# Substitutions in a nanobody against an aryl-sulfate sulfotransferase

The surface this nanobody covered consisted of a lysine-bearing strand near the target's N-terminus, a neighboring strand and loop, and a helical face running into another loop. The target was an aryl-sulfate sulfotransferase from Pseudomonadota, possibly just one domain of it.

Target sequence: MKKLSVLIANRHATSISLEDEFIDALKKISKALQKSVNDIVTEIDSKREKENLSSAVRVYILKEIEKHSYSKQ

Starting nanobody: QVQLQESGGGLVQAGGSLTLSCAVSGLTFSNYAMGWFRQAPGKEREFVAAIDDRGGITYYTDSVKGRFTISRDNAKNTVFLQMNSLKPEDTAVYYCAADPFNFDEEDYSGDNVDYWGQGTQVTVSS

In silico complex, binder last:
Amino acid sequence: MKKLSVLIANRHATSISLEDEFIDALKKISKALQKSVNDIVTEIDSKREKENLSSAVRVYILKEIEKHSYSKQ
Amino acid sequence: QVQLQESGGGLVQAGGSLTLSCAVSGLTFSNYAMGWFRQAPGKEREFVAAIDDRGGITYYTDSVKGRFTISRDNAKNTVFLQMNSLKPEDTAVYYCAADPFNFDEEDYSGDNVDYWGQGTQVTVSS
């Protein structure tokens, strides 16, 4: 589990905590979509209600893997 | 191929200035946070400075605050480190780093960094 800094809407720094597997997956999603991690997390944050941001990010990653059938190593 | 190529190192007297550059190719530069790390002989590599993907937020280790300035030019795919008021303890190999996550004080060990440069030597004589 690592604490990672992200910049929400290019102005609000916050942190999320992710396991290494989710960190690696989010980096792969970022490269595949050609979107920065900050932009992806900004979209997730804007759509979540009251749930923890790290949890929202993990759920997003799971849904993206299922939808796009990302290869495992 | 992703390449990070540092330049601008050299020998300088204490109190002097240097500008380091890191030219980046093979990736979408505006999607990456950039950082500078350094490693002195016999010591572990340590964080120096970082800048987010858009240049809006910068971070510095305490020992360089007020003396070093990180900046980036996304049109030229280049990150810079302006080093002023150099001290002998700034002597090190300086490495450029790139990662989709921002570098911060709590997570700058280097374990999660996607890409490293080869390093450029900075030597500050008294």

All structures and binding outcomes here came from computation, and nothing was measured at the bench. Numbering runs sequentially along each chain, without an antibody scheme. Every substitution was in the binder, and each variant was compared with its parent, the best design up to that point.

## Y59F+F101V+D107E

Y59F+F101V+D107E improved predicted affinity and became the parent. In CDR3, F101 had reached target L4, I23, L26, K27 and V37, whereas the smaller valine kept only L4 and K27. In CDR2, Y59 had grazed target S5 and A13, and F59 settled against S5. Position 107 lost its faint contact with target K2.

Elsewhere, binder D52 gained a hydrogen bond to target N38, while binder E106 lost its salt bridge to target K3. These mixed changes did not clearly explain the gain.

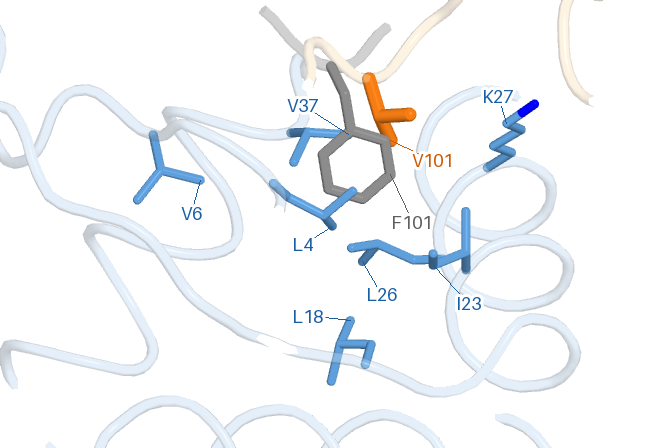
F101V, with the old side chain in gray, the new one in orange, and target residues including L4, I23, K27 and V37 in blue. Each close-up shows one of several predicted models, with close polar atoms joined by dashes; the text goes by what most predictions agree on, which may be fewer bonds.

## Y32K+F103L+D114S

Y32K+F103L+D114S probably left the binder holding the target far less tightly, as no reliable complex was predicted. In the parent, Y32 had brushed target K31, F103 had rested on target K2 and L4, and D114 had formed salt bridges with target K27 and K31. Removing an acid and adding a lysine beside a positive patch was plausibly costly, though the smaller side chain at 103 may also have contributed.

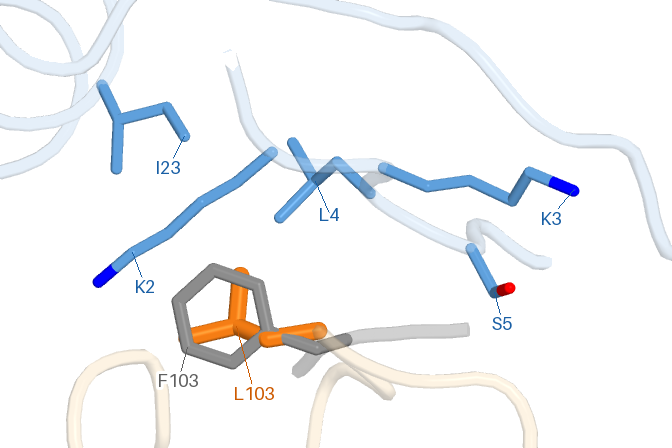
F103L beside target K2, L4 and I23.

## R54T+D104Q+V113Y

For R54T+D104Q+V113Y, the computed result was a loss of binding relative to the parent. R54 had hydrogen-bonded to target N10 and paired with target D39, but the short, neutral threonine only touched target L7. Q104 added hydrogen bonds to the target's K3 backbone and to S5, and position 113 made no lasting contact either way. Losing the arginine may have outweighed the new strand contacts.

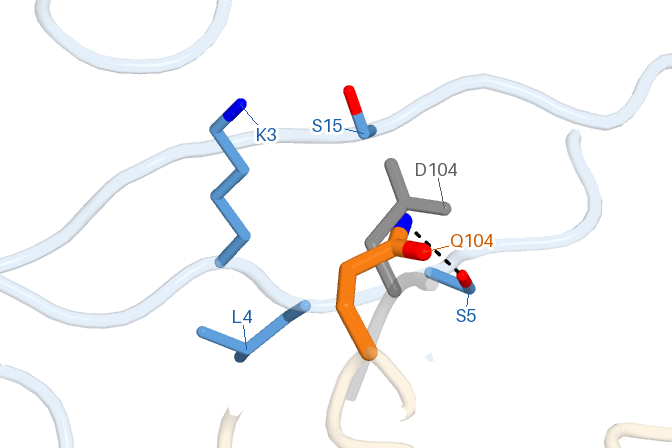
D104Q beside target K3, L4, S5 and S15.

## I57F+N112Q

I57F+N112Q came back with predicted affinity down. In CDR2, I57 had lain across target S5, V6, L7 and A13, while phenylalanine reached only S5. Q112 kept the backbone hydrogen bond to target K27 and added a bond to target K2. The likelier culprit was the ring, which may have fitted this patch less well than a compact, branched side chain.

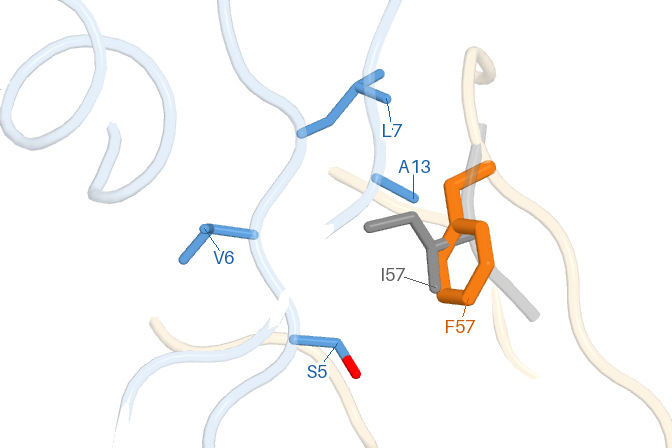
I57F beside target S5, V6, L7 and A13.

## N31F+D52N+I57G

With N31F+D52N+I57G, predicted binding fell sharply, and the binder could not be placed with confidence. In the parent, N31 of CDR1 had hydrogen-bonded to the backbone of target Q34 and S36, D52 had bonded to target N38, and I57 had covered the target from S5 to L7, plus A13. Phenylalanine cannot make side-chain hydrogen bonds and glycine offers almost no packing surface, so several supports may have gone at once.

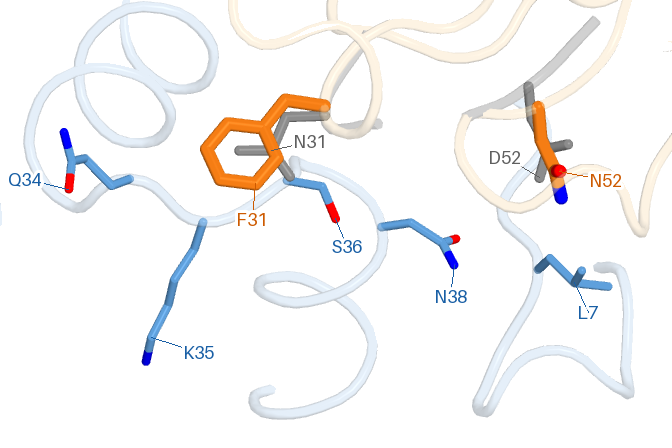
N31F and D52N near target Q34, K35, S36 and N38.

## N102F

The takeaway for N102F was better predicted binding, and it was carried forward. N102 had only skimmed target K3, L4 and S5. F102 lay against S5 and made a backbone-to-backbone hydrogen bond with it. Next door, binder F103 reached target I23 and binder D104 gained hydrogen bonds to S5, although binder I57 lost target V6.

Because this substitution came alone, it earned the credit. Phenylalanine suits an extended backbone, so it may have helped CDR3 line up along the target strand.

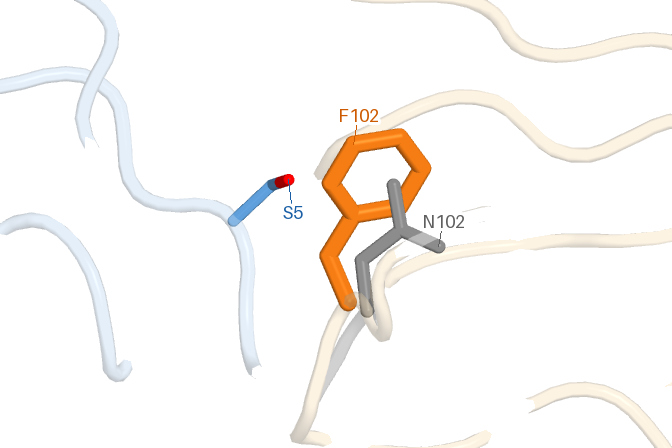
N102F beside target S5.

## P100M+D104N

P100M+D104N greatly worsened predicted affinity. P100 had sat against target K27 and K31, whereas methionine shifted to S30 and K31, and binder D99 stopped packing against K27. D104 had hydrogen-bonded to target K3, S5 and S15, but the neutral asparagine merely grazed K3. Both the helix and strand contacts were disturbed, so either substitution could have been responsible.

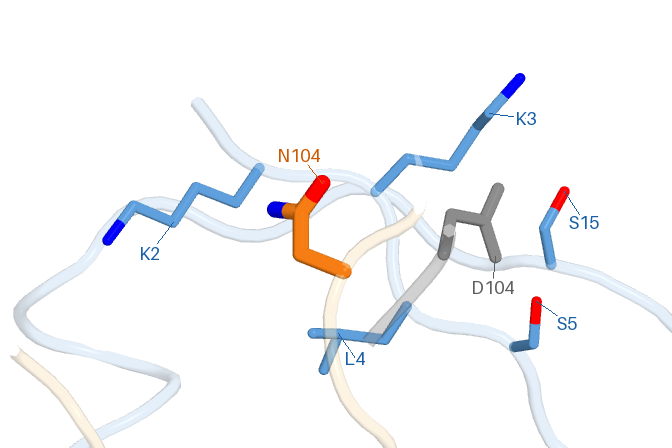
D104N beside target K3, S5 and S15.

## P100W+Y115W

P100W+Y115W was expected to bind much less tightly. W100 kept proline's contacts with target K27 and K31 and added a hydrogen bond to target S30. However, W115 lost the tyrosine's light touch on K31, binder N31 lost target Q34 and K35, and binder D99 again lost its packing against K27. The bulky ring at 100 may have made its own contacts at its neighbors' expense.

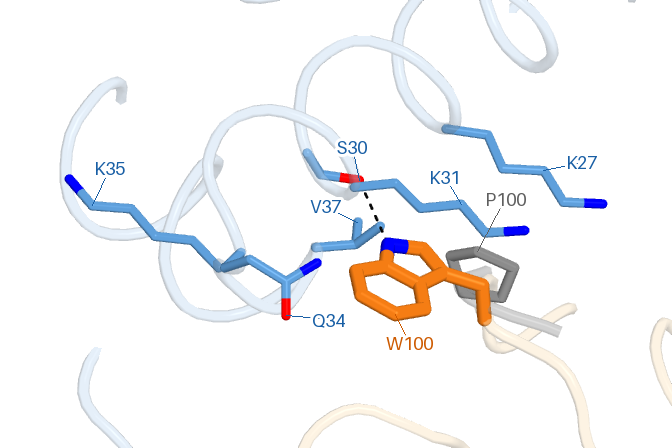
P100W beside target K27, S30, K31 and Q34.

## R54E

R54E alone produced a large loss in modelled binding. The arginine had rested on target N10 and formed a salt bridge with target D39. Glutamate gave up both and put a negative charge near D39, and binder D99 also lost its packing against target K27. Repulsion probably compounded the loss of the arginine's contacts, which would fit the milder decline of the earlier variant carrying a neutral threonine.

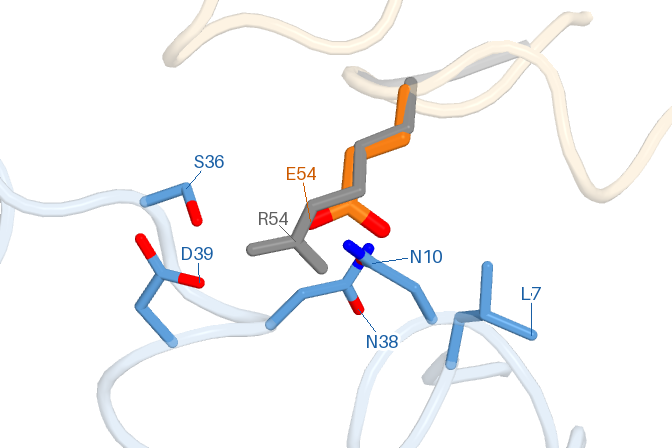
R54E near target N10 and D39.

## D53L+D104E

D53L+D104E raised predicted affinity and became the new parent. D53 had hydrogen-bonded to target S36 and N38, which leucine hardly touched, and binder N31 and D52 also lost bonds to those residues. E104 kept the backbone pairing with target K3 and the hydrogen bond to target S15. It traded aspartate's bonds to target S5 for packing against S5 and S15.

The longer acid may have fitted the strands better, or leucine may have avoided the cost of partly burying a charge. Neither was tested alone.

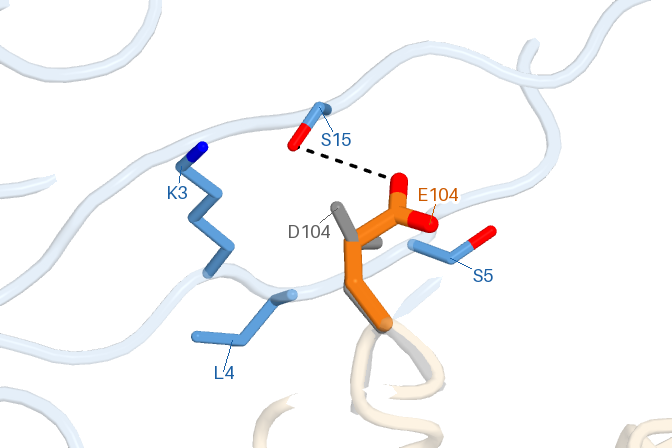
D104E beside target K3, S5 and S15.

## E104D+E106P

On E104D+E106P, the prediction was that binding dropped steeply. The restored aspartate kept its hydrogen bonds to target K3 and S15 but lost the packing against S5 and S15. Proline at 106 removed a salt bridge to K3 and made no steady contact. Earlier parents had managed with D104, so the size of the loss may have reflected proline distorting CDR3 as well as removing a charge.

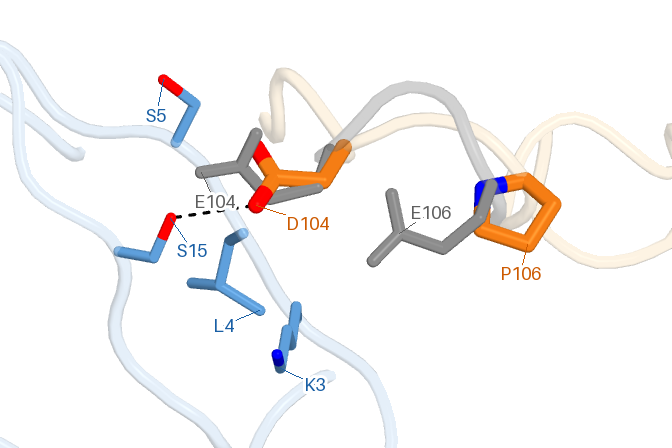
E104D and E106P near target K3, S5 and S15.

## N31W+E104W

The verdict on N31W+E104W was that computed binding deteriorated badly. W31 spread over target Q34, K35 and S36 but gave up the hydrogen bond to the Q34 backbone. W104 touched only target S5, losing K3 and S15 altogether. Binder T28 also lost its bond to Q34, and binder E106 its salt bridge to K3. Large rings seemed to be poor replacements for these polar contacts.

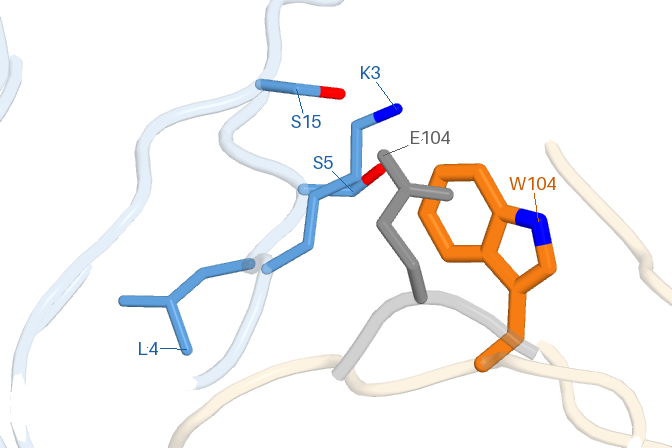
E104W beside target K3, S5 and S15.

## L53D+P100G+F102V

Predicted affinity for L53D+P100G+F102V was far worse than the parent's. D53 recovered its hydrogen bonds to target S36 and N38, but G100 only skimmed target K27 and V37, where proline had sat firmly on K27. V102 kept the backbone bond to target S5 without the phenylalanine's packing, and binder E106 lost its salt bridge to target K3. A more flexible, less tightly packed CDR3 probably outweighed the recovered bonds.

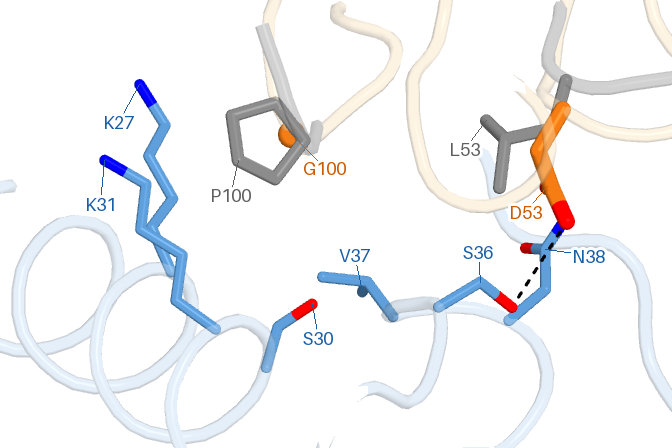
L53D and P100G near target K27, S36, V37 and N38.

## P100L+F102Y

P100L+F102Y likely left the binder attached far more weakly. Locally, little changed: L100 kept target K27 and added K31, and Y102 reproduced the phenylalanine's contacts with target S5. However, binder D114 lost its salt bridge to K31, and binder D99 no longer packed against K27. Proline may have been holding these acids in place, although the tyrosine's added hydroxyl could not be cleared of blame.

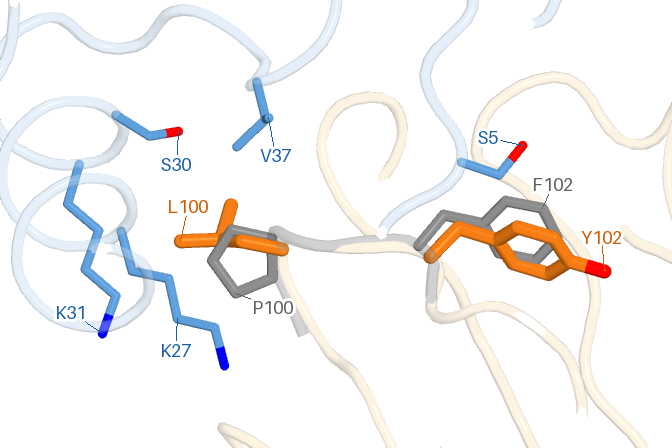
P100L and F102Y near target S5, K27 and K31.

## R54S+E104W+Y115E

R54S+E104W+Y115E gave a large predicted loss against the parent, with no dependable binding arrangement emerging. In the parent, R54 had hydrogen-bonded to target N10, E104 had engaged target K3, S5 and S15, and Y115 had leaned on target K31. Changing all of them put widely separated parts of the interface at risk, and the damage could not be assigned to any one.

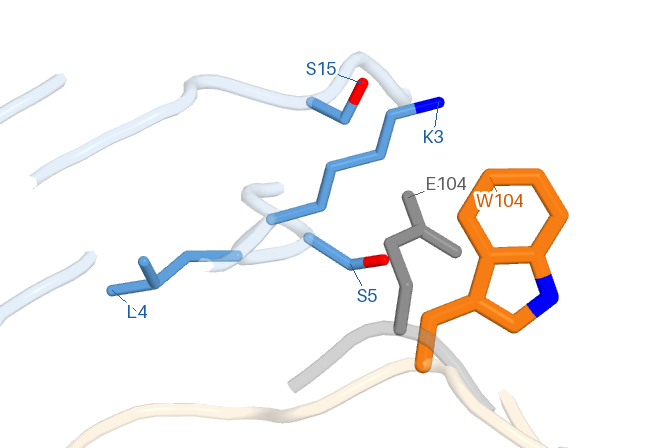
E104W near target K3, L4, S5 and S15.

## L53I+D111P

L53I+D111P came back with predicted affinity essentially flat, so the parent stayed. I53 rested on target N38, where leucine had just brushed S36 and N38. P111 lost the aspartate's faint contact with target K2. A conservative swap and a change at the fringe apparently disturbed little.

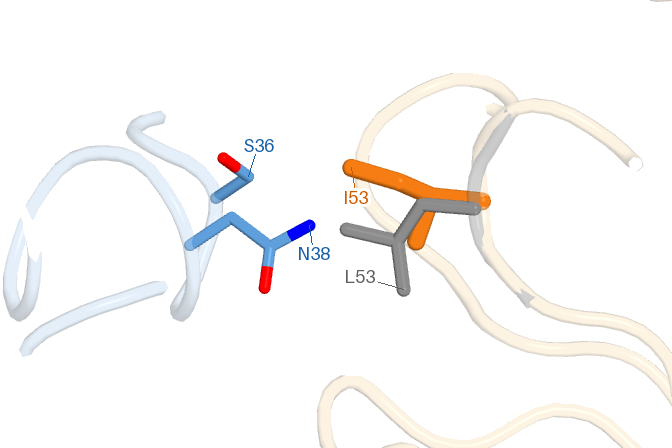
L53I beside target S36 and N38.

## The resulting design and the target's preferences

The best design carried D53L+Y59F+F101V+N102F+D104E+D107E. Its interface was modelled with confidence, and it was predicted to bind far better than the starting nanobody.

Final nanobody: QVQLQESGGGLVQAGGSLTLSCAVSGLTFSNYAMGWFRQAPGKEREFVAAIDLRGGITFYTDSVKGRFTISRDNAKNTVFLQMNSLKPEDTAVYYCAADPVFFEEEEYSGDNVDYWGQGTQVTVSS

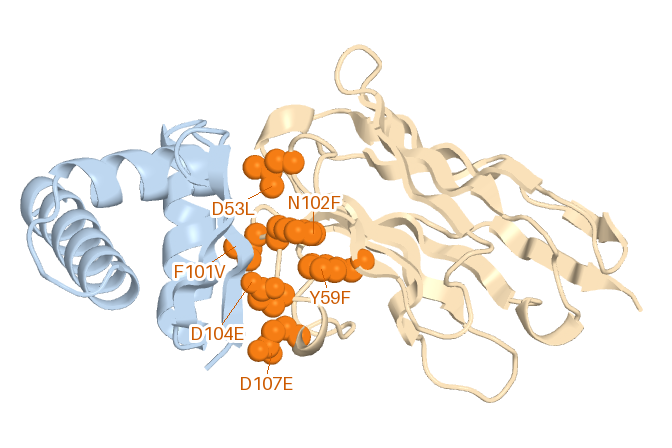
The final complex, with the target in pale blue, the binder in pale orange, and side chains that differ from the start as orange spheres.

The predictions favored a CDR3 that paired its backbone with the target strand, through binder F102 at target S5 and binder E104 at target K3. Phenylalanine at 102 had the clearest support, and the best design had a long acid at 104 reaching target S15. Between them and the helix, hydrophobic binder V101 and F103 covered target L4, with F103 also reaching I23.

The target's lysines were best matched with acids: binder E106 and E107 near K3, D99 at K27, and D114 at K27 and K31. Toward the edges, the predictions favored keeping arginine at binder 54 near target N10 and D39, a small hydrogen-bonding residue at 31 by target Q34, and isoleucine at 57. Position 53 accommodated leucine or isoleucine.

The clearest thing to avoid was an acid at binder 54. Every replacement of P100 was also predicted to bind far worse, as were variants with large rings at 31 or 104 or proline at 106, though these always came with other substitutions. Overall, the predictions favored preserving CDR3's fit along the strand and helix over adding contacts with bulkier side chains.